A binder to this site on a bacterial gamma carbonic anhydrase family protein faced a mixed chemical problem: a surface combining aliphatic side chains, glycine-rich loops with accessible backbone, and charged residues, most of them basic. All structures and effects on binding described here were computed, and should be taken as plausible estimates rather than measurements.

The target sequence was: MDYEIDGQRPQVDDEAFVAPTAALVADVRVGPGASVWFGAVARGDGDTITLGARSNLQDNAVIHADPGFPATIGQDVTIGHGAIVHGCTIGDRVLVGMGAAVMNGAVVGEDTLIGAGTLISEGVQIPPRSLVVGVPGKVRRELTDDEVAKIAGNAARYVERGVQYRAGVRIVERG

The starting design, a 66-residue minibinder, was: GNEEEAEKAAALFQSGDMEEEEFVDYLFFFISIEDDPERQRYYIDLFLKYSKDEEAREFIERFRRR

A model of the two together, with the target as the first chain:
């Protein structure tokens, strides 16, 4: 559902998929081919949230933006189940693993994988093409070309799934 | 596919041709990109079998319960 407050409402591209149980609040901008999945929340009441083209915000994932900390997510990004993206900048073709958290002012370089459950602390700068794991997150190594391709492939699969769901998902009564 | 790559990495590790840290980082990658619960569980179980990093093991254990 889309929610308006203080005269601000979400702007969702016609080619995006937004699940019926997702919540988009205030200044949220969802790009073409992007998808927002079941139980996900994007609340842009403090600053602008941008989910770039072909990017996905998976089940129960959360984006929030504090005043002065816009959440800017690039193109072809995957934000895994239950992840928290909070007032930060995510480069293109990044995968934020399930249950990970990326905090205010952090910058994640393109073609990076933030491992499942990893914490990226406030203001941390992650170089492009990184494998980052842990609490707190530490750069373990550079990703290979094949690994970068797999991240892009994941985003592409979600574009296809978003098209499928936009065309065919329906609410059914439980008998 | 990814399972075949993980099995190849496991074989390299078991033969001594891949260091434990490299193998474990490889498994973190697969755990993180995997969307299929059955395949994700496979990688998690494999990680827990071979990892000796107690902090990382405790961390991954939380995902198995979720």
């Amino acid at each position: 559902m889309d929610y308006e407050i203080d005269g601000q409402r979400p702007q969702v591209d016609d080619e995006a998929f937004v699940a019926p149980t997702a919540a988009l609040v205030a200044d949220v901008r969802v790009g073409p081919g992007a998808s927002v999945w079941f139980g996900a929340v994007a609340r842009g009441d403090g600053d602008t949230i941008t989910l770039g083209a072909r990017s996905n915000l998976q089940d129960n994932a959360v984006i929030h933006a504090d005043p002065g900390f816009p959440a800017t997510i690039g193109q072809d990004v995957t934000i895994g189940h239950g992840a928290i993206v909070h007032g930060c900048t995510i480069g293109d073709r990044v995968l934020v693993g399930m249950g990970a958290a990326v905090m205010n002012g952090a910058v994640v370089g393109e073609d990076t994988l933030i491992g499942a459950g990893t914490l990226i602390s406030e203001g941390v700068q992650i170089p492009p093409r990184s494998l980052v794991v842990g609490v707190p997150g530490k750069v373990r190594r550079e990703l290979t070309d094949d690994e970068v391709a797999k991240i892009a492939g994941n985003a592409a699969r979600y574009v296809e799934r978003g098209v499928q769901y936009r065309a065919g998902v329906r609410i059914v009564e439980r008998g | 596919g990814n399972e075949e790559e993980a099995e190849k990495a496991a074989a390299l590790f078991q033969s001594g041709d891949m260091e434990e840290e490299e193998f474990v980082d490889y498994l973190f990658f697969f755990i993180s990109i995997e969307d299929d619960p059955e395949r994700q569980r496979y990688y998690i179980d494999l990680f827990l079998k071979y990892s000796k990093d107690e902090e990382a093991r405790e961390f991954i254990e939380r995902f198995r319960r979720r």

Its second helix supplied most of the interface, setting F29 and I33 against target leucines and K150, and pairing D25 with target R140. On its fourth helix, F59 and F63 lay against the target's loops. Each round modified the incumbent, the best design up to that point.

## Round 1: E55Y

Relative to the starting design, E55Y was predicted to bind about equally well. The glutamate, on the binder's fourth helix, had no persistent partner, whereas tyrosine hydrogen-bonded to the backbone of target V135. The new bond brought no evident benefit, and E55 was retained.

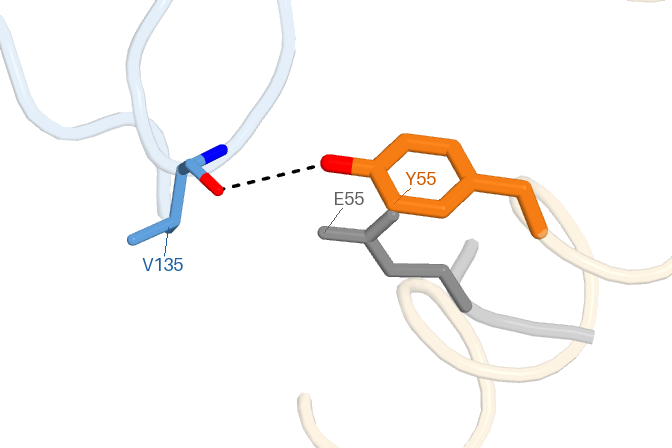
E55Y beside target V135, with the old side chain in gray, the new one in orange and the target in blue. In every panel, a dashed line is a polar contact in that particular model; the text counts only contacts that most of the models share.

## Round 2: N2Y

Under N2Y, predicted affinity rose. Asparagine in the binder's N-terminal loop had hydrogen-bonded to target K150; tyrosine instead rested against that lysine and hydrogen-bonded to target R157. Its ring plausibly covered the lysine's methylene groups while its hydroxyl reached a new polar partner. N2Y was carried forward.

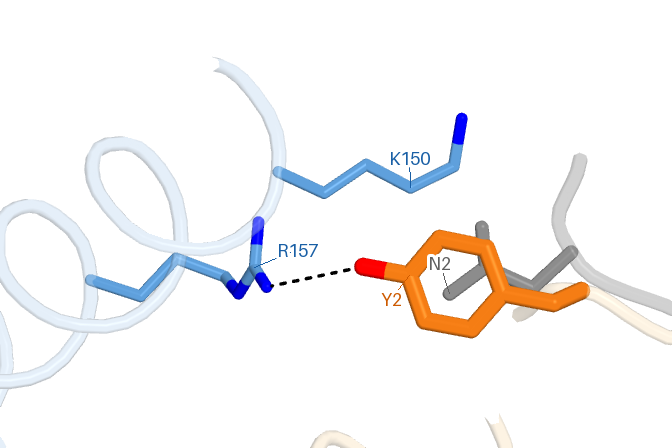
N2Y with target K150 and R157.

## Round 3: E21L and Q40N

Together, E21L and Q40N left a far weaker predicted binder. E21, on the binder's second helix, had grazed target R140, and Q40, on its third, had lain against target M98. The variant could not be placed reliably on the target, so neither new contacts nor individual blame could be assigned. Both substitutions were discarded.

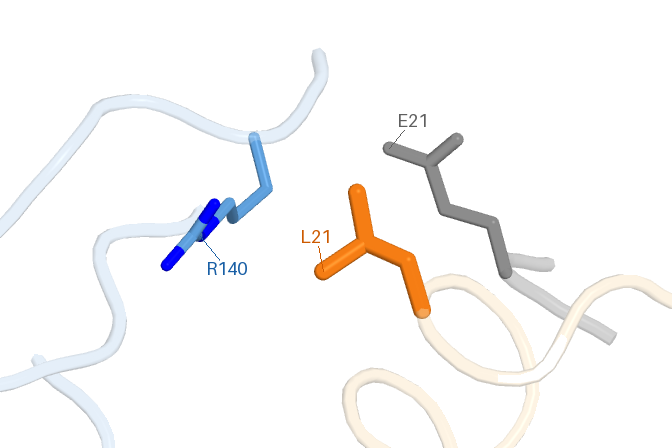
E21L near target R140.

## Round 4: I33R

The I33R variant was expected to bind far worse and was dropped. Isoleucine had nestled against target L95, K150 and I151. No dependable binding mode emerged with arginine, presumably because a long cationic side chain suited neither the aliphatic surface nor the adjacent lysine.

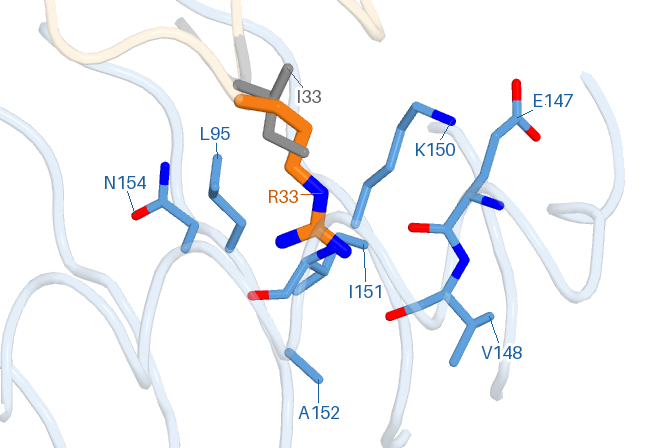
I33R overlaid on the earlier design's pose, among target L95, K150, I151 and N154.

## Round 5: F29M

Compared with the incumbent, F29M was computed to be far worse. Phenylalanine had spanned target L113, L143, E147, K150 and I151, whereas the variant's placement was uncertain. Because methionine is also nonpolar, this suggested a need for the ring's breadth and rigidity. F29 stayed.

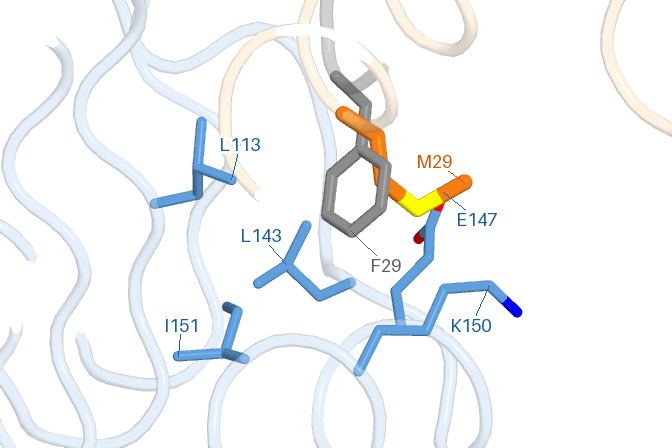
F29M superimposed on the earlier design's pose, with target L113, L143, E147, K150 and I151.

## Round 6: Q40R

With Q40R, modelled affinity fell. Arginine lay against target M98 as glutamine had, but binder F59 lost contact with target G134, and binder F63 with target G117. The cost may therefore have arisen indirectly, through the seating of the fourth helix. Q40 was kept.

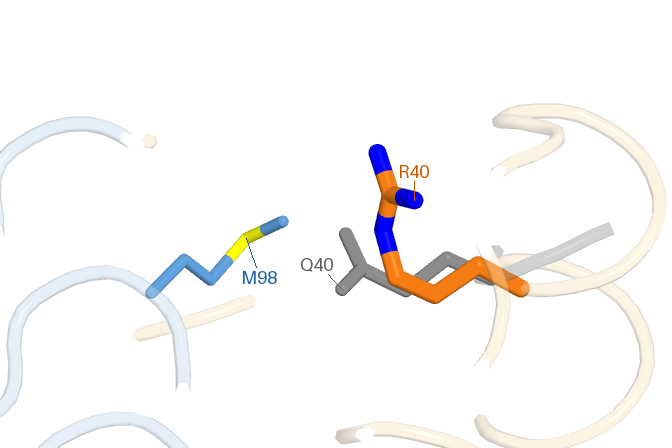
Q40R beside target M98.

## Round 7: Y26T

Y26T made the design a stronger predicted binder and was adopted. Tyrosine at this second-helix position had no lasting target contact, and threonine only brushed target R141, although binder D35 gained a hydrogen bond to target H81. The smaller residue may have let the binder settle differently; its own contacts did not explain the gain.

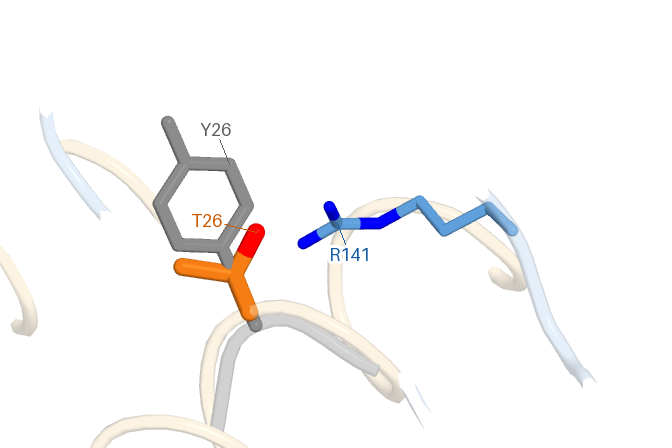
Y26T near target R141.

## Round 8: F59H

For the F59H variant, the prediction was tighter binding. Histidine preserved phenylalanine's contacts with target G117, V133 and G134 and added a hydrogen bond to the backbone of target A116. Binder F63 meanwhile exchanged target G117 for M98. A flat ring bearing polar nitrogens probably suited these loops, where backbone was available for bonding. The variant became the incumbent.

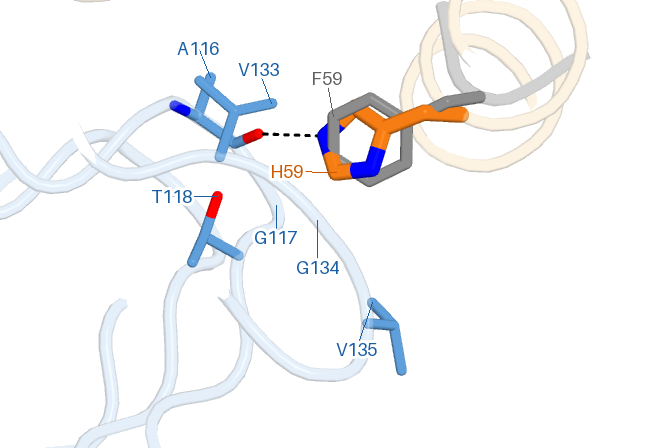
F59H among target A116, G117, V133 and G134.

## Round 9: F28N and F63W

Set against the incumbent, F28N with F63W was far worse in predicted binding and was rejected. Asparagine still touched target V133, while tryptophan kept target M98 and A116, adding G117 and a hydrogen bond to the M98 backbone. Binder E21 gained a salt bridge to target R140, and binder D25 lost one to R141. Reduced nonpolar cover at position 28 or excess bulk at 63 could have been responsible.

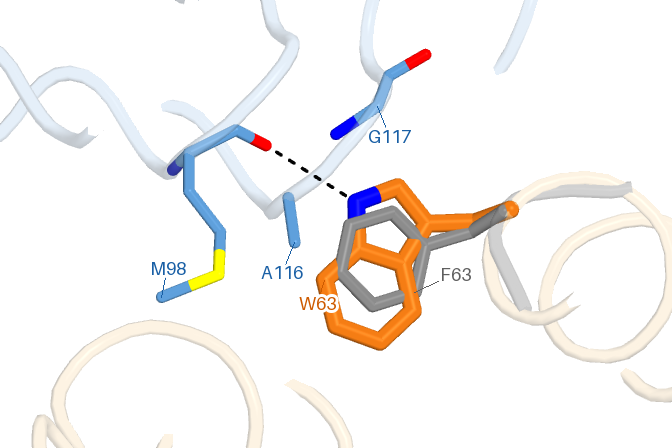
F63W with target M98, A116 and G117.

## Round 10: I31Y and R62F

Under I31Y and R62F, computed affinity dropped sharply, and neither was kept. Tyrosine pressed against target A116, which isoleucine had only skimmed, while phenylalanine lost arginine's marginal contact with target V135. Binder F28 gained target G115 and A116, and the salt bridges shifted as in the preceding round. Binder H59, however, lost its bond to A116 and its contact with G117. Tyrosine may have crowded it out, although the two substitutions were never separated.

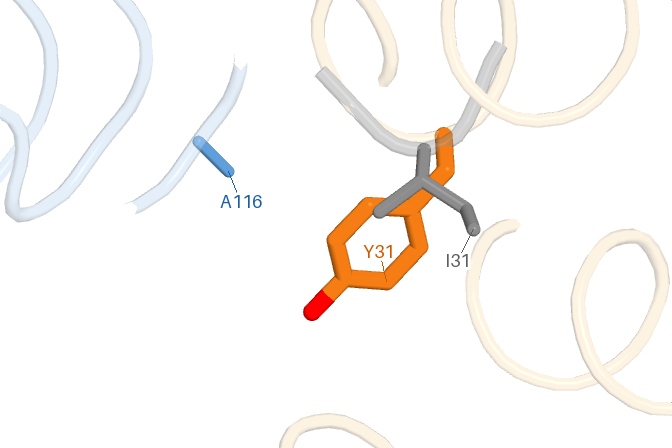
I31Y beside target A116.

## Round 11: I33M

I33M left the design an about equally good binder in the model. Methionine retained isoleucine's contacts with target L95, K150 and I151 and also reached L113. The patch apparently accepted either nonpolar shape, and the incumbent stood.

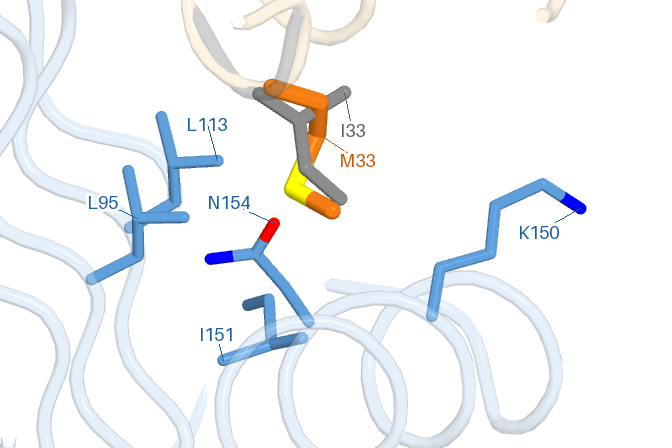
I33M among target L95, L113, K150 and I151.

## Round 12: I33E

The I33E variant was predicted to bind much more weakly and was set aside. Glutamate kept target L95 and formed hydrogen bonds with N154 and a salt bridge with R157, but abandoned K150 and I151. Binder E5 also lost its salt bridge to target K150, along with an unfavorable approach to D146. The new polar bonds probably could not repay the lost packing and the desolvation of a carboxylate.

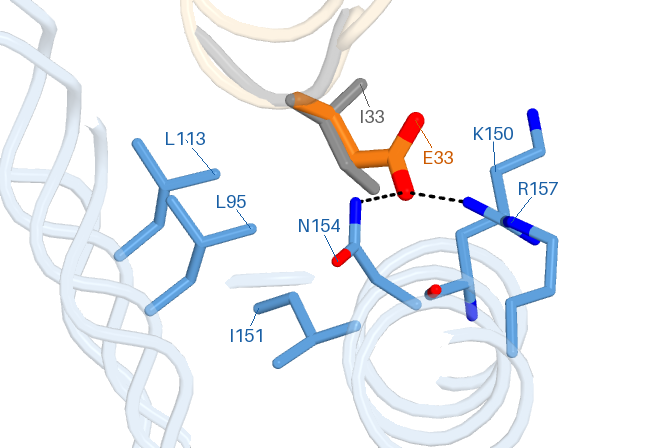
I33E with target L95, K150, I151, N154 and R157.

## Round 13: F29R and H59S

Relative to the incumbent, F29R with H59S gave far poorer predicted binding. The pair removed both the ring seated against target L113, L143 and I151 and the imidazole bonded to target A116, and no trustworthy arrangement of the complex resulted. The earlier F29M result made position 29 a likely contributor, without excluding serine. Neither was retained.

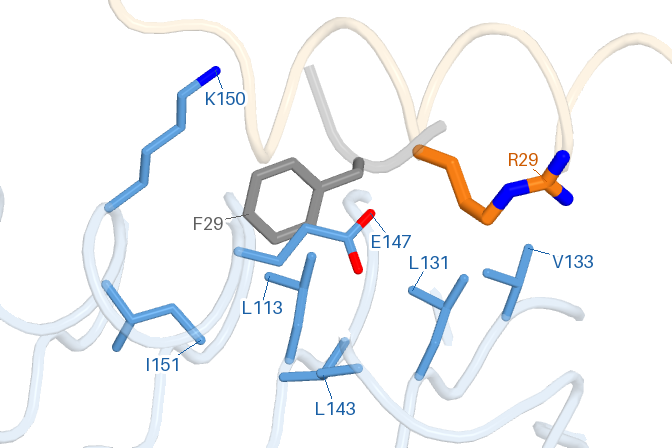
F29R among target L113, L143, E147, K150 and I151.

## Round 14: F28L and R41S

With F28L and R41S, expected affinity increased, and both entered the incumbent. Leucine kept phenylalanine's contact with target V133 and added R140; binder position 41 had no stable target contact before or after. Binder F30 now met target K150 and binder D53 formed a salt bridge with R140, although binder D35 ceased packing against target Y158. Leucine may have allowed a closer fit, but removing a positive charge could also have helped against this basic site.

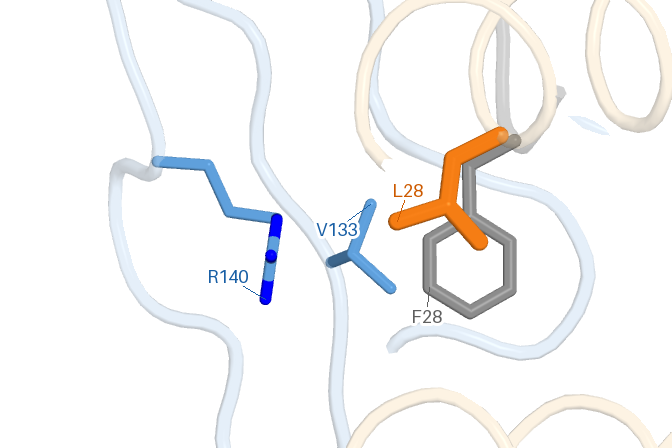
F28L with target V133 and R140.

## Round 15: I33M and D35E

I33M with D35E left predicted binding essentially unchanged. Methionine again added target L113 to isoleucine's contacts. In the binder's adjoining loop, glutamate preserved aspartate's hydrogen bond to target Y158, lay against that ring, hydrogen-bonded to target Q58 and formed a salt bridge with target R161. The cost of ordering more flexible side chains perhaps offset these additions, and the incumbent remained.

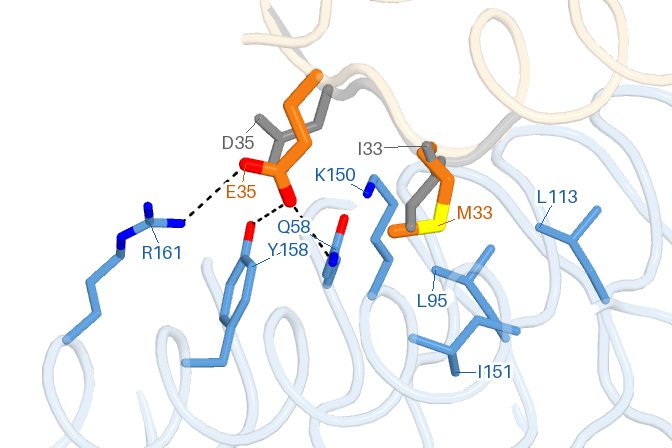
I33M and D35E with target Q58, L95, L113, Y158 and R161.

## What the predictions favored

The best design carried N2Y, Y26T, F28L, R41S and F59H, and was predicted to bind far better than the start, with a confidently modelled interface. Its sequence was: GYEEEAEKAAALFQSGDMEEEEFVDTLLFFISIEDDPERQSYYIDLFLKYSKDEEAREHIERFRRR

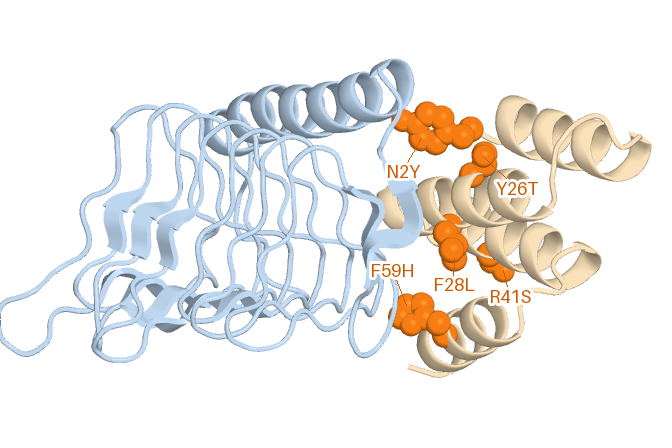
The final complex, with the target in pale blue, the binder in pale orange and side chains differing from the start as orange spheres.

The predictions favored a nonpolar core on the binder's second helix: phenylalanine at 29 against target L113, L143 and I151, and isoleucine or methionine at 33 against target L95. Leucine at 28 appeared to suit target V133, though it was tested only alongside R41S. Target A116 offered backbone hydrogen bonds to binder S32 and to a polar ring at 59. Around this core, tyrosine was preferred at binder position 2, against target K150, and threonine at 26, while binder E5, D25 and D53 paired with target K150, R140 and R141.

The clearest changes to avoid were a charge of either sign at binder position 33 and loss of the ring at 29, followed by arginine at 40. Evidence against asparagine at 28 or added bulk near target A116 came only from paired substitutions. Additional polar bonds did not reliably raise predicted affinity; the substitutions that added them profitably also kept or extended the packing around them.